Substitutions in a nanobody against a Pseudoalteromonas YacL family protein

Target, a YacL family protein from Pseudoalteromonas: MEYQFIRDPIAGLKVRISDEQALIARWLNEELDKSEVAELVARCHMMTKGQPAWVRLGNEIRFTLNADEALFEAHALFQEGDDISQYADDALELDDHGLVAGCGFEDFVALLMAWQAFIAGK

Starting binder, a nanobody of 116 residues: EVKLVESGGGLVQPGGSLRLSCAASGSTSGLDTMGWYRQTPGKQRDLVADISRLGVITYGDSVKGRFTISRDNTKNTVYLQMNSLKPEDTAVYYCYGKPKWGLPYWGQGTQVTVSS

This is the structural model for those sequences.
């Protein structure tokens, strides 16, 4: 996973992630505040194998986390028709892969902790 | 290549119960999550409930405590017990099955009508 943290003077603090995982960037940029990021970091540190997955239903993205992986599913994935415009970004030519993303647990925790440090000013 | 067949819909009075079932056939070895969405005319589909192959359950907020989803992996079948039905539960209920990484497959939909 390739990602870049950006300090935009107008748009503020953002992360950009490669096309196949751009949904993860949208989730970090738009669906979590600082307190939610901190709570999720603490949850990751307490996760053990064999525990049930934890699910967060966000405004546009469902997040599912267990000790093996993180899964991101856009709500538009479950709609009929051409409702892809709800995810209006540079990925307009994507088929169905822009609506599902994910990574291994360790990669997710590393990303999340780096994001936490970035939005805290470090 | 996955076919989903729903059953159990119908007309019921407020406070009543229905049980939906949905059986998957075809290339089912890749399915991870099965469950239901519902749709009223002119609106988007809303999550009712789904359950993963490993038993991870998610309910929509409007049905928590009233509906119960279960799954028989050997029959590739998912069940939805709907109790304490309200007129607001009136909708077409669509079964779905989805691989972890990919698009969902949908059933034909079954009408549930809650009316006095």
């Amino acid at each position: 996973m390739e990602y870049q943290f950006i300090r935009d003077p107008i748009a503020g603090l953002k992360v950009r992630i490669s096309d196949e995982q751009a949904l993860i960037a949208r989730w970090l940029n738009e669906e979590l505040d600082k307190s939610e990021v901190a709570e999720l970091v603490a949850r990751c540190h307490m996760m053990t194998k064999g525990q049930p997955a934890w699910v967060r239903l966000g405004n546009e993205i469902r997040f599912t986390l267990n000790a093996d992986e993180a899964l991101f599913e856009a709500h538009a994935l479950f709609q009929e028709g051409d409702d892809i415009s709800q995810y209006a970004d540079d990925a307009l030519e994507l088929d169905d892969h822009g609506l599902v993303a994910g990574c291994g647990f360790e990669d997710f925790v590393a990303l999340l902790m780096a994001w936490q440090a970035f939005i805290a000013g470090k | 290549e996955v076919k989903l067949v729903e059953s159990g819909g119908g007309l019921v009075q407020p406070g009543g119960s229905l049980r939906l079932s949905c059986a998957a056939s075809g290339s089912t070895s890749g399915l991870d999550t099965m469950g239901w969405y519902r749709q009223t005319p002119g609106k988007q589909r809303d999550l009712v409930a789904d359950i993963s192959r490993l038993g991870v359950i998610t309910y929509g907020d409007s049905v928590k405590g009233r509906f119960t989803i279960s799954r028989d992996n050997t029959k590739n079948t998912v069940y939805l017990q709907m109790n304490s039905l309200k007129p607001e539960d009136t909708a077409v209920y669509y079964c779905y099955g989805k691989p972890k990484w990919g698009l969902p497959y949908w059933g034909q939909g079954t009408q549930v009508t809650v009316s006095s």

The site spans a set of target strands and the helices beside them. At the start, the binder's CDR2 loop meets target Ala53, Leu57 and Arg62. Its CDR3 loop covers target Glu69, Leu71, Glu73, Leu77, Phe78, Asp96 and Val100 to Gly102, while its framework rests against target Phe78, Gln79 and their neighbours. Residues are numbered sequentially along each chain, not by an antibody scheme.

The structures and binding effects described here are all computed, and none is measured. Each variant is made by substituting binder residues in the incumbent, the best design so far.

Suppose only variants that improve binding are worth keeping. Does Thr58Val with Tyr96Arg and Lys98Tyr qualify?

Result: It does not; predicted binding falls sharply. In the incumbent, binder Thr58 rests on target Leu57 and binder Tyr96 on target Phe78, while binder Lys98 forms a salt bridge with target Glu73 and lies against target Leu77 and Phe78. The variant cannot be placed reliably, so its contacts are unknown. Losing a charge pair and an aromatic contact is a plausible cause, though no substitution is tested alone.

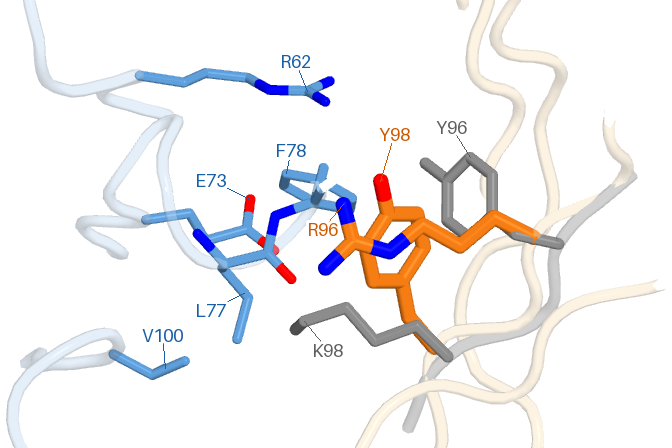
Lys98Tyr and Tyr96Arg are laid onto the incumbent's pose near target Glu73, Leu77 and Phe78, with old side chains gray, new ones orange and target residues blue. Throughout, dashed lines are the polar contacts of just the one model drawn; the text counts only contacts that most of the models share.

Would Trp101Leu make this binder worse or better at binding the target?

Result: Better, by prediction, and the variant becomes the incumbent. In CDR3, the tryptophan spreads over target Leu71, Val100, Ala101 and Gly102, whereas the leucine settles on target Ala101 alone. Binder Lys98 also gains packing against target Glu73. The smaller side chain may let the loop sit more comfortably, a reminder that broader contact need not mean a better fit.

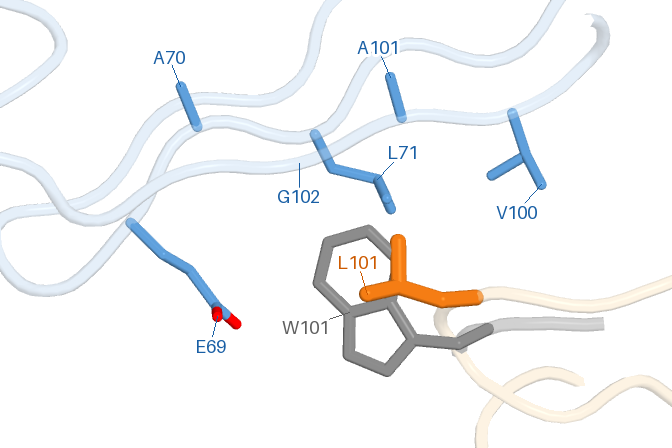
Trp101Leu is shown with target Leu71, Val100, Ala101 and Gly102.

Could Leu54Asn, Val56Ile and Leu103Arg give the binder a tighter hold?

Result: Yes, a tighter hold is predicted, and all three carry forward. In CDR2, the longer Ile56 keeps the contact with target Ala53 and also reaches target Thr64. In CDR3, Leu103 only grazes target Leu77 and Asp96, but Arg103 forms a salt bridge with that aspartate. Binder position 54 has no steady contact before or after. Either new interaction could help, and their shares cannot be separated.

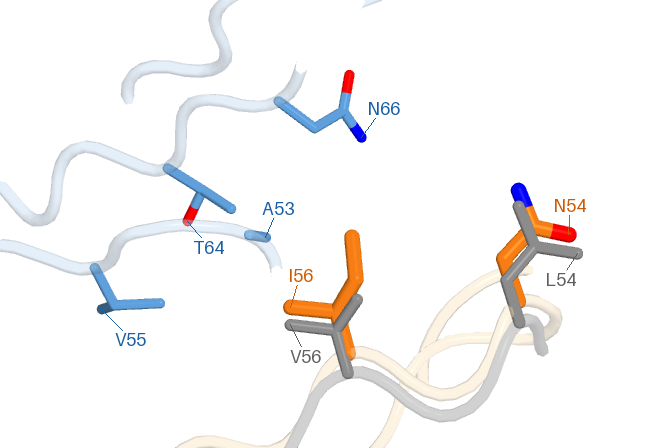
Val56Ile and Leu54Asn are shown with target Ala53, Val55, Thr64 and Asn66.

How does Tyr59Phe affect the binder's recognition of the target?

Result: Predicted recognition looks essentially the same, and the incumbent stays. With or without its hydroxyl, this CDR2 ring only brushes target Leu57. The salt bridge from binder Arg103 to target Asp96 disappears at no evident cost, which suggests that it contributes little.

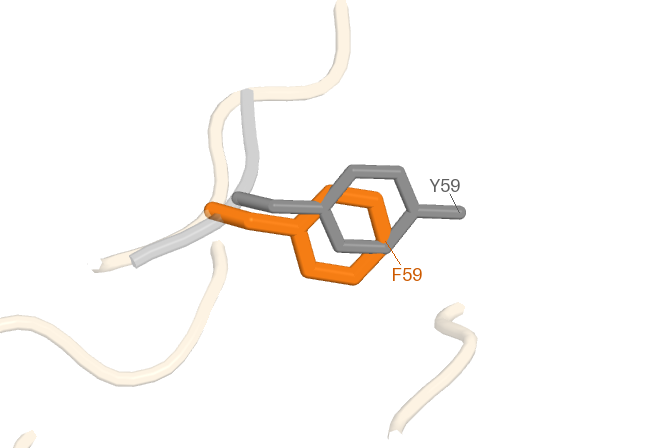
Tyr59Phe is shown with no target residue close enough to be drawn.

In which direction does binding move with Thr58Ile, Lys98Arg and Leu101Tyr?

Result: Steeply downward in the prediction. Binder position 58 shifts from target Leu57 to Val55. Binder Arg98 keeps the salt bridge to target Glu73 and the contact with Phe78, but loses the lysine's packing against Glu73 and Leu77. Binder Tyr101 leaves target Ala101 for Leu71, Gly102 and a hydrogen bond to Glu69, and binder Arg103 releases target Asp96. The bulkier CDR3 side chains may unsettle the loop even though its charge is preserved.

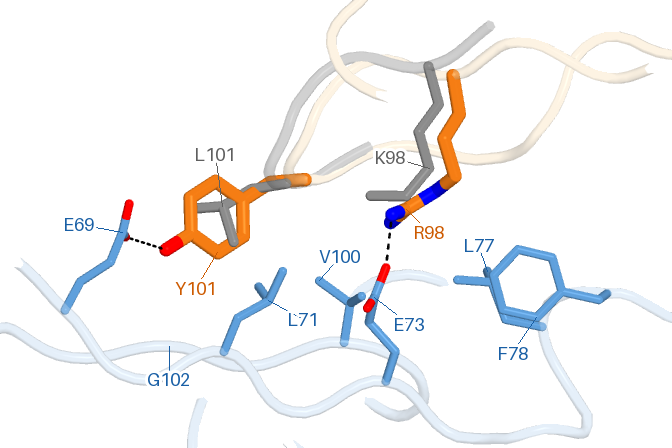
Lys98Arg and Leu101Tyr are shown with target Glu69, Leu71, Glu73, Leu77 and Phe78.

If improved binding is the requirement, does Asp50Ser with Thr58Val and Tyr59Val qualify?

Result: It does not; predicted binding goes down. In CDR2, Asp50 forms a salt bridge with target Arg62, which the neutral serine hardly reaches. Binder position 58 moves from target Leu57 to Val55, position 59 loses its faint touch on target Leu57, and binder Ile56 loses target Thr64. The missing charge pair is a likely contributor.

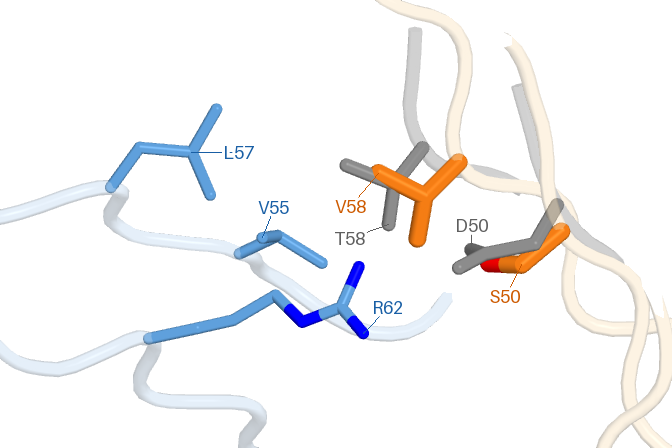
Thr58Val and Asp50Ser are shown with target Val55, Leu57 and Arg62.

Would Asp50Gln, Ile56Lys and Tyr96Lys make binding worse or better?

Result: Far worse, as computed, with no dependable model of the complex. The variant removes the acid facing target Arg62, the hydrophobic side chain on target Ala53 and Thr64, and the ring against target Phe78. Adding positive charge while depriving that arginine of its partner may compound the loss of packing.

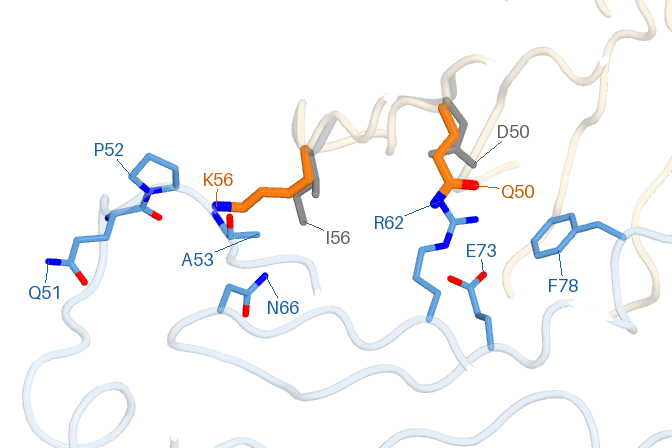
Ile56Lys and Asp50Gln are laid onto the incumbent's pose near target Ala53, Arg62 and Asn66.

Could Ile56Leu, Thr58Trp and Arg103Glu tighten the binder's hold?

Result: No, a much looser hold is predicted. The incumbent uses these positions to meet target Ala53 and Thr64, Leu57, and Asp96, respectively, but the variant's placement is too uncertain to assign contacts. Tryptophan may crowd the target strand beside CDR2, and glutamate may repel target Asp96.

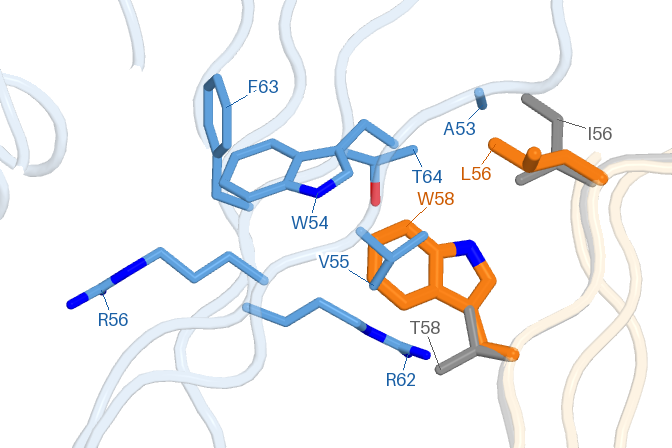
Thr58Trp and Ile56Leu are laid onto the incumbent's pose near target Ala53, Val55, Arg62 and Thr64.

What do Tyr59Phe, Tyr96Arg and Lys98Ser do to recognition of the target?

Result: Predicted recognition suffers greatly, and no reliable binding arrangement emerges. Tyr59Phe is about neutral alone, so suspicion falls on the CDR3 pair. Arginine replaces the aromatic partner of target Phe78 with a charge, and serine has neither lysine's charge for target Glu73 nor its length for target Leu77 and Phe78.

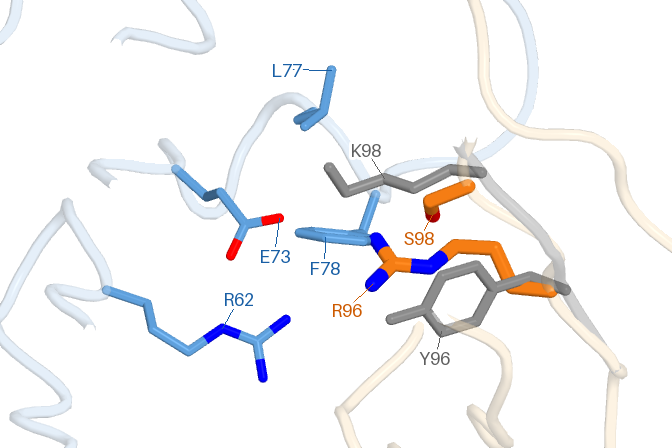
Lys98Ser and Tyr96Arg are laid onto the incumbent's pose near target Arg62, Glu73, Leu77 and Phe78.

Which way does binding move with Ile56Val, Thr58Met and Lys100Leu?

Result: Downward, by a large predicted margin. In CDR3, Leu100 keeps the lysine's contact with target Leu71 but loses its packing and salt bridge with target Glu69. Binder Val56 retains target Ala53 and gives up Thr64. Binder Met58 adds target Val55 and Arg62 to the existing Leu57 contact, yet this wider packing does not appear to offset the losses.

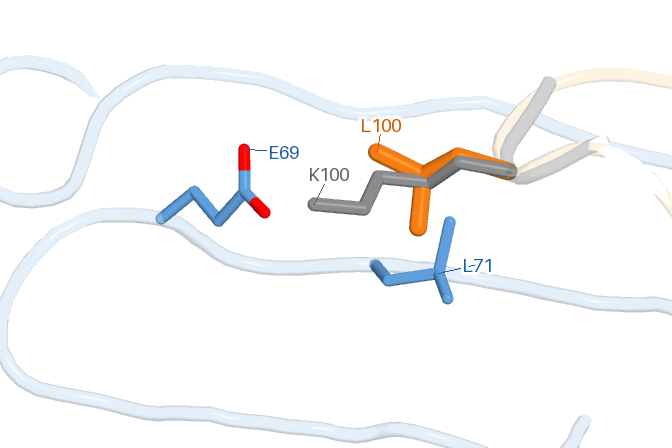
Lys100Leu is shown with target Glu69 and Leu71.

Does Pro104Ile qualify as a substitution that improves binding?

Result: It does not; predicted binding drops steeply. Binder Pro104 lies against target Leu77, and the isoleucine variant cannot be positioned with confidence. Since isoleucine is also nonpolar, hydrophobicity alone seems insufficient. The proline ring probably holds the CDR3 backbone in a shape that suits the site.

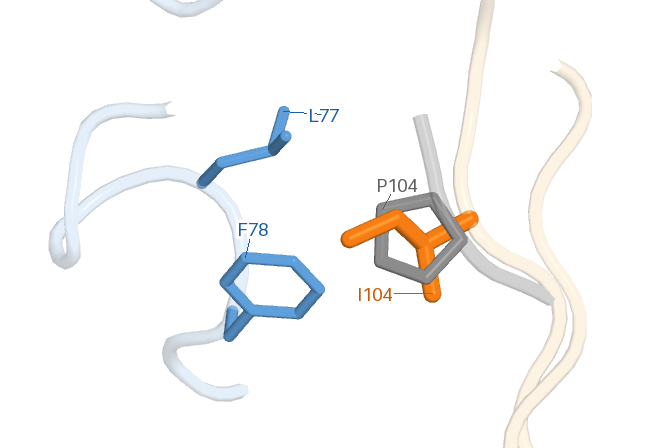
Pro104Ile is laid onto the incumbent's pose near target Leu77 and Phe78.

Would the binder be worse or better with Asp32Tyr, Arg53Ser and Thr58Val?

Result: Better in predicted binding, and all three enter the incumbent. In CDR1, Tyr32 lightly touches target Leu71, where the aspartate has no steady contact. Binder position 53 makes none in either form. Binder Val58 exchanges a hydroxyl for a methyl and moves from target Leu57 to Val55, a reasonable nonpolar match, while binder Arg103 loses its bridge to target Asp96. These contacts do not clearly explain the gain, and Thr58Val also occurs in two losing variants, so it cannot simply take the credit.

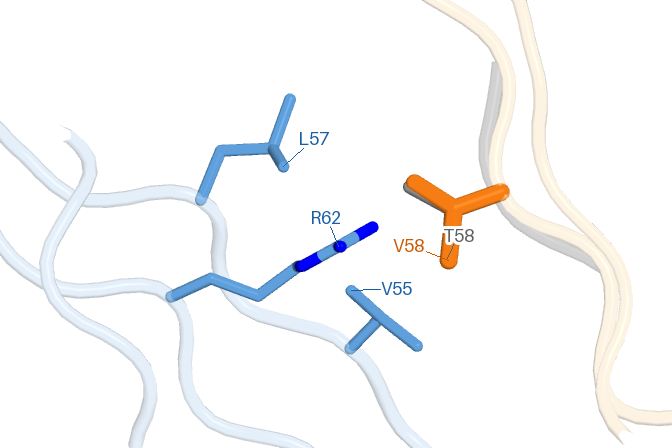
Thr58Val is shown with target Val55, Leu57 and Arg62.

Could Leu101His give the binder a firmer grip?

Result: No, the modelled grip is much looser. The histidine lies against target Val100 instead of Ala101, and binder Val58 gains contact with target Leu57. A flat, polar ring may be a poor match for the small nonpolar patch that leucine occupies.

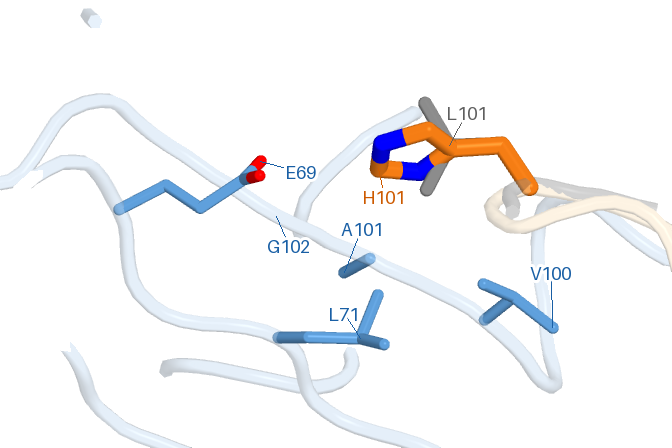
Leu101His is shown with target Leu71, Val100, Ala101 and Gly102.

How is recognition affected by Ile56Val, Leu101Tyr and Arg103Pro?

Result: Recognition is predicted to suffer. Binder Val56 loses target Thr64, and binder Tyr101 trades target Ala101 for Leu71, Val100, Gly102 and a hydrogen bond to Glu69. Binder Pro103, like the arginine, only skims target Leu77 and Asp96, and binder Val58 picks up target Leu57. The outcome fits a preference for leucine over large rings at binder position 101, without isolating it.

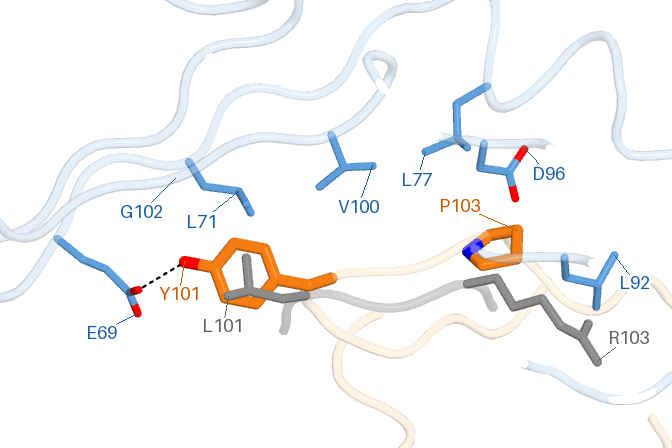
Leu101Tyr and Arg103Pro are shown with target Glu69, Leu71, Leu77, Asp96 and Val100.

In which direction do Asp50Gly, Tyr59Val and Lys98Thr move binding?

Result: Far downward, as predicted, leaving no trustworthy picture of the interface. Glycine and threonine cannot supply the incumbent's salt bridges to target Arg62 and Glu73, and threonine is probably too short to cover target Leu77 and Phe78. Those changes likely matter more than the marginal contact of binder Tyr59 with target Leu57.

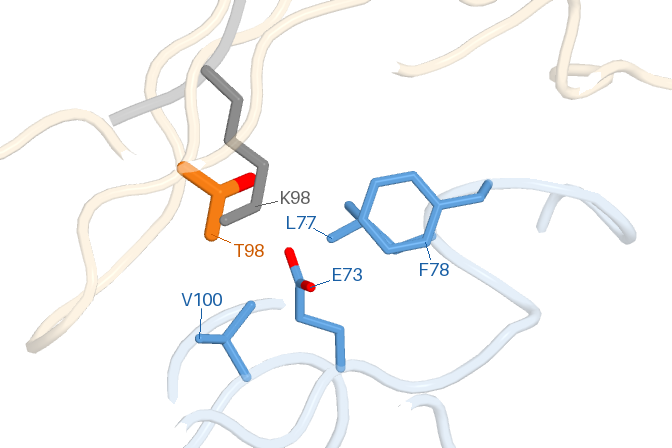
Lys98Thr is shown with target Glu73, Leu77, Phe78 and Val100.

If only a gain in binding counts, does Leu101Val qualify?

Result: It does not; computed binding is much weaker. Valine meets target Val100 instead of Ala101. Binder Lys98 loses its packing against target Glu73, although binder Val58 gains target Leu57. Valine is nonpolar too, but it is shorter and branches closer to the backbone, so reach and shape appear to matter here.

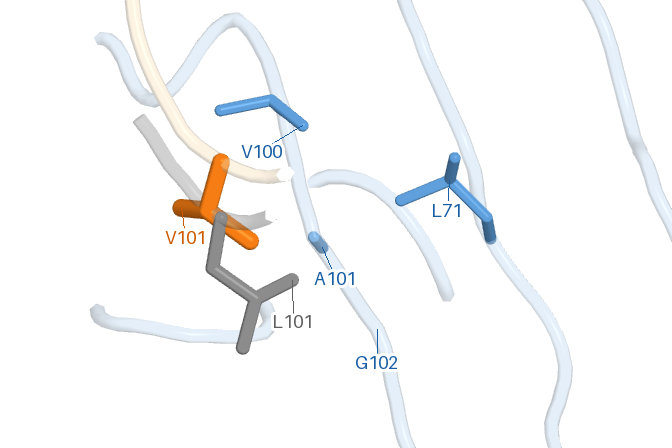
Leu101Val is shown with target Leu71, Val100, Ala101 and Gly102.

Would Asp50Tyr leave the binder worse or better at binding?

Result: Much worse in the prediction, with no credible placement on the target. A large neutral ring replaces the small acid paired with target Arg62. This single substitution shows that the position is sensitive, though lost charge and added bulk could both be responsible.

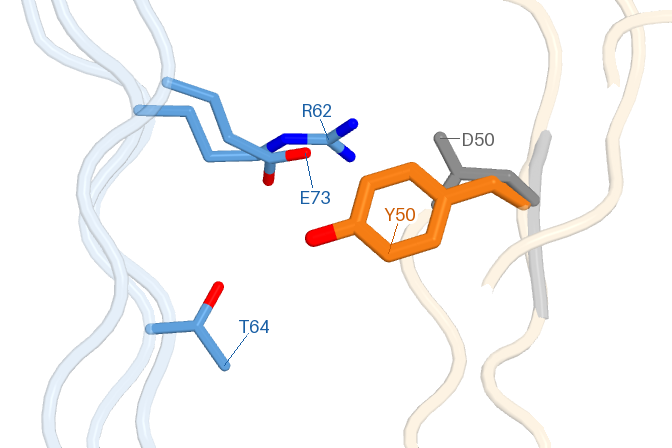
Asp50Tyr is laid onto the incumbent's pose near target Arg62, Thr64 and Glu73.

The best design overall carries Asp32Tyr, Arg53Ser, Leu54Asn, Val56Ile, Thr58Val, Trp101Leu and Leu103Arg. Its predicted binding is far better than that of the start, and its interface is modelled with moderate confidence.

Final binder: EVKLVESGGGLVQPGGSLRLSCAASGSTSGLYTMGWYRQTPGKQRDLVADISSNGIIVYGDSVKGRFTISRDNTKNTVYLQMNSLKPEDTAVYYCYGKPKLGRPYWGQGTQVTVSS

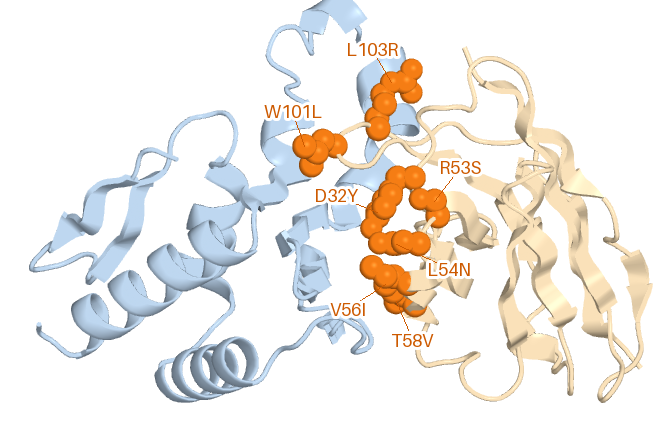
The whole final complex is shown with the target pale blue, the binder pale orange and the side chains that differ from the start as orange spheres.

The predictions favor a binder that answers the target's charges, with Asp50 facing target Arg62, Lys98 facing target Glu73 and Lys100 facing target Glu69. Every variant that replaces one of these fares worse, although the lysines are changed only in combinations. The favored design also gathers binder Tyr37, Tyr96 and Trp106 around target Phe78, keeps Pro104 on target Leu77, and sets Gln44 and Arg45 against target Gln79. The framework contacts among these remain untested.

At binder position 101, the predictions prefer leucine against target Ala101 over tryptophan, histidine or valine. Modest nonpolar side chains appear to suit CDR2, with Ile56 on target Ala53 and Thr64 and Val58 on target Val55, though neither is tested alone. The hydroxyl of binder Tyr59 and the salt bridge to target Asp96 look dispensable. The predictions argue against removing the three main charge pairs, putting a positive charge at binder position 96, replacing Pro104, or adding bulk merely to touch more of the target.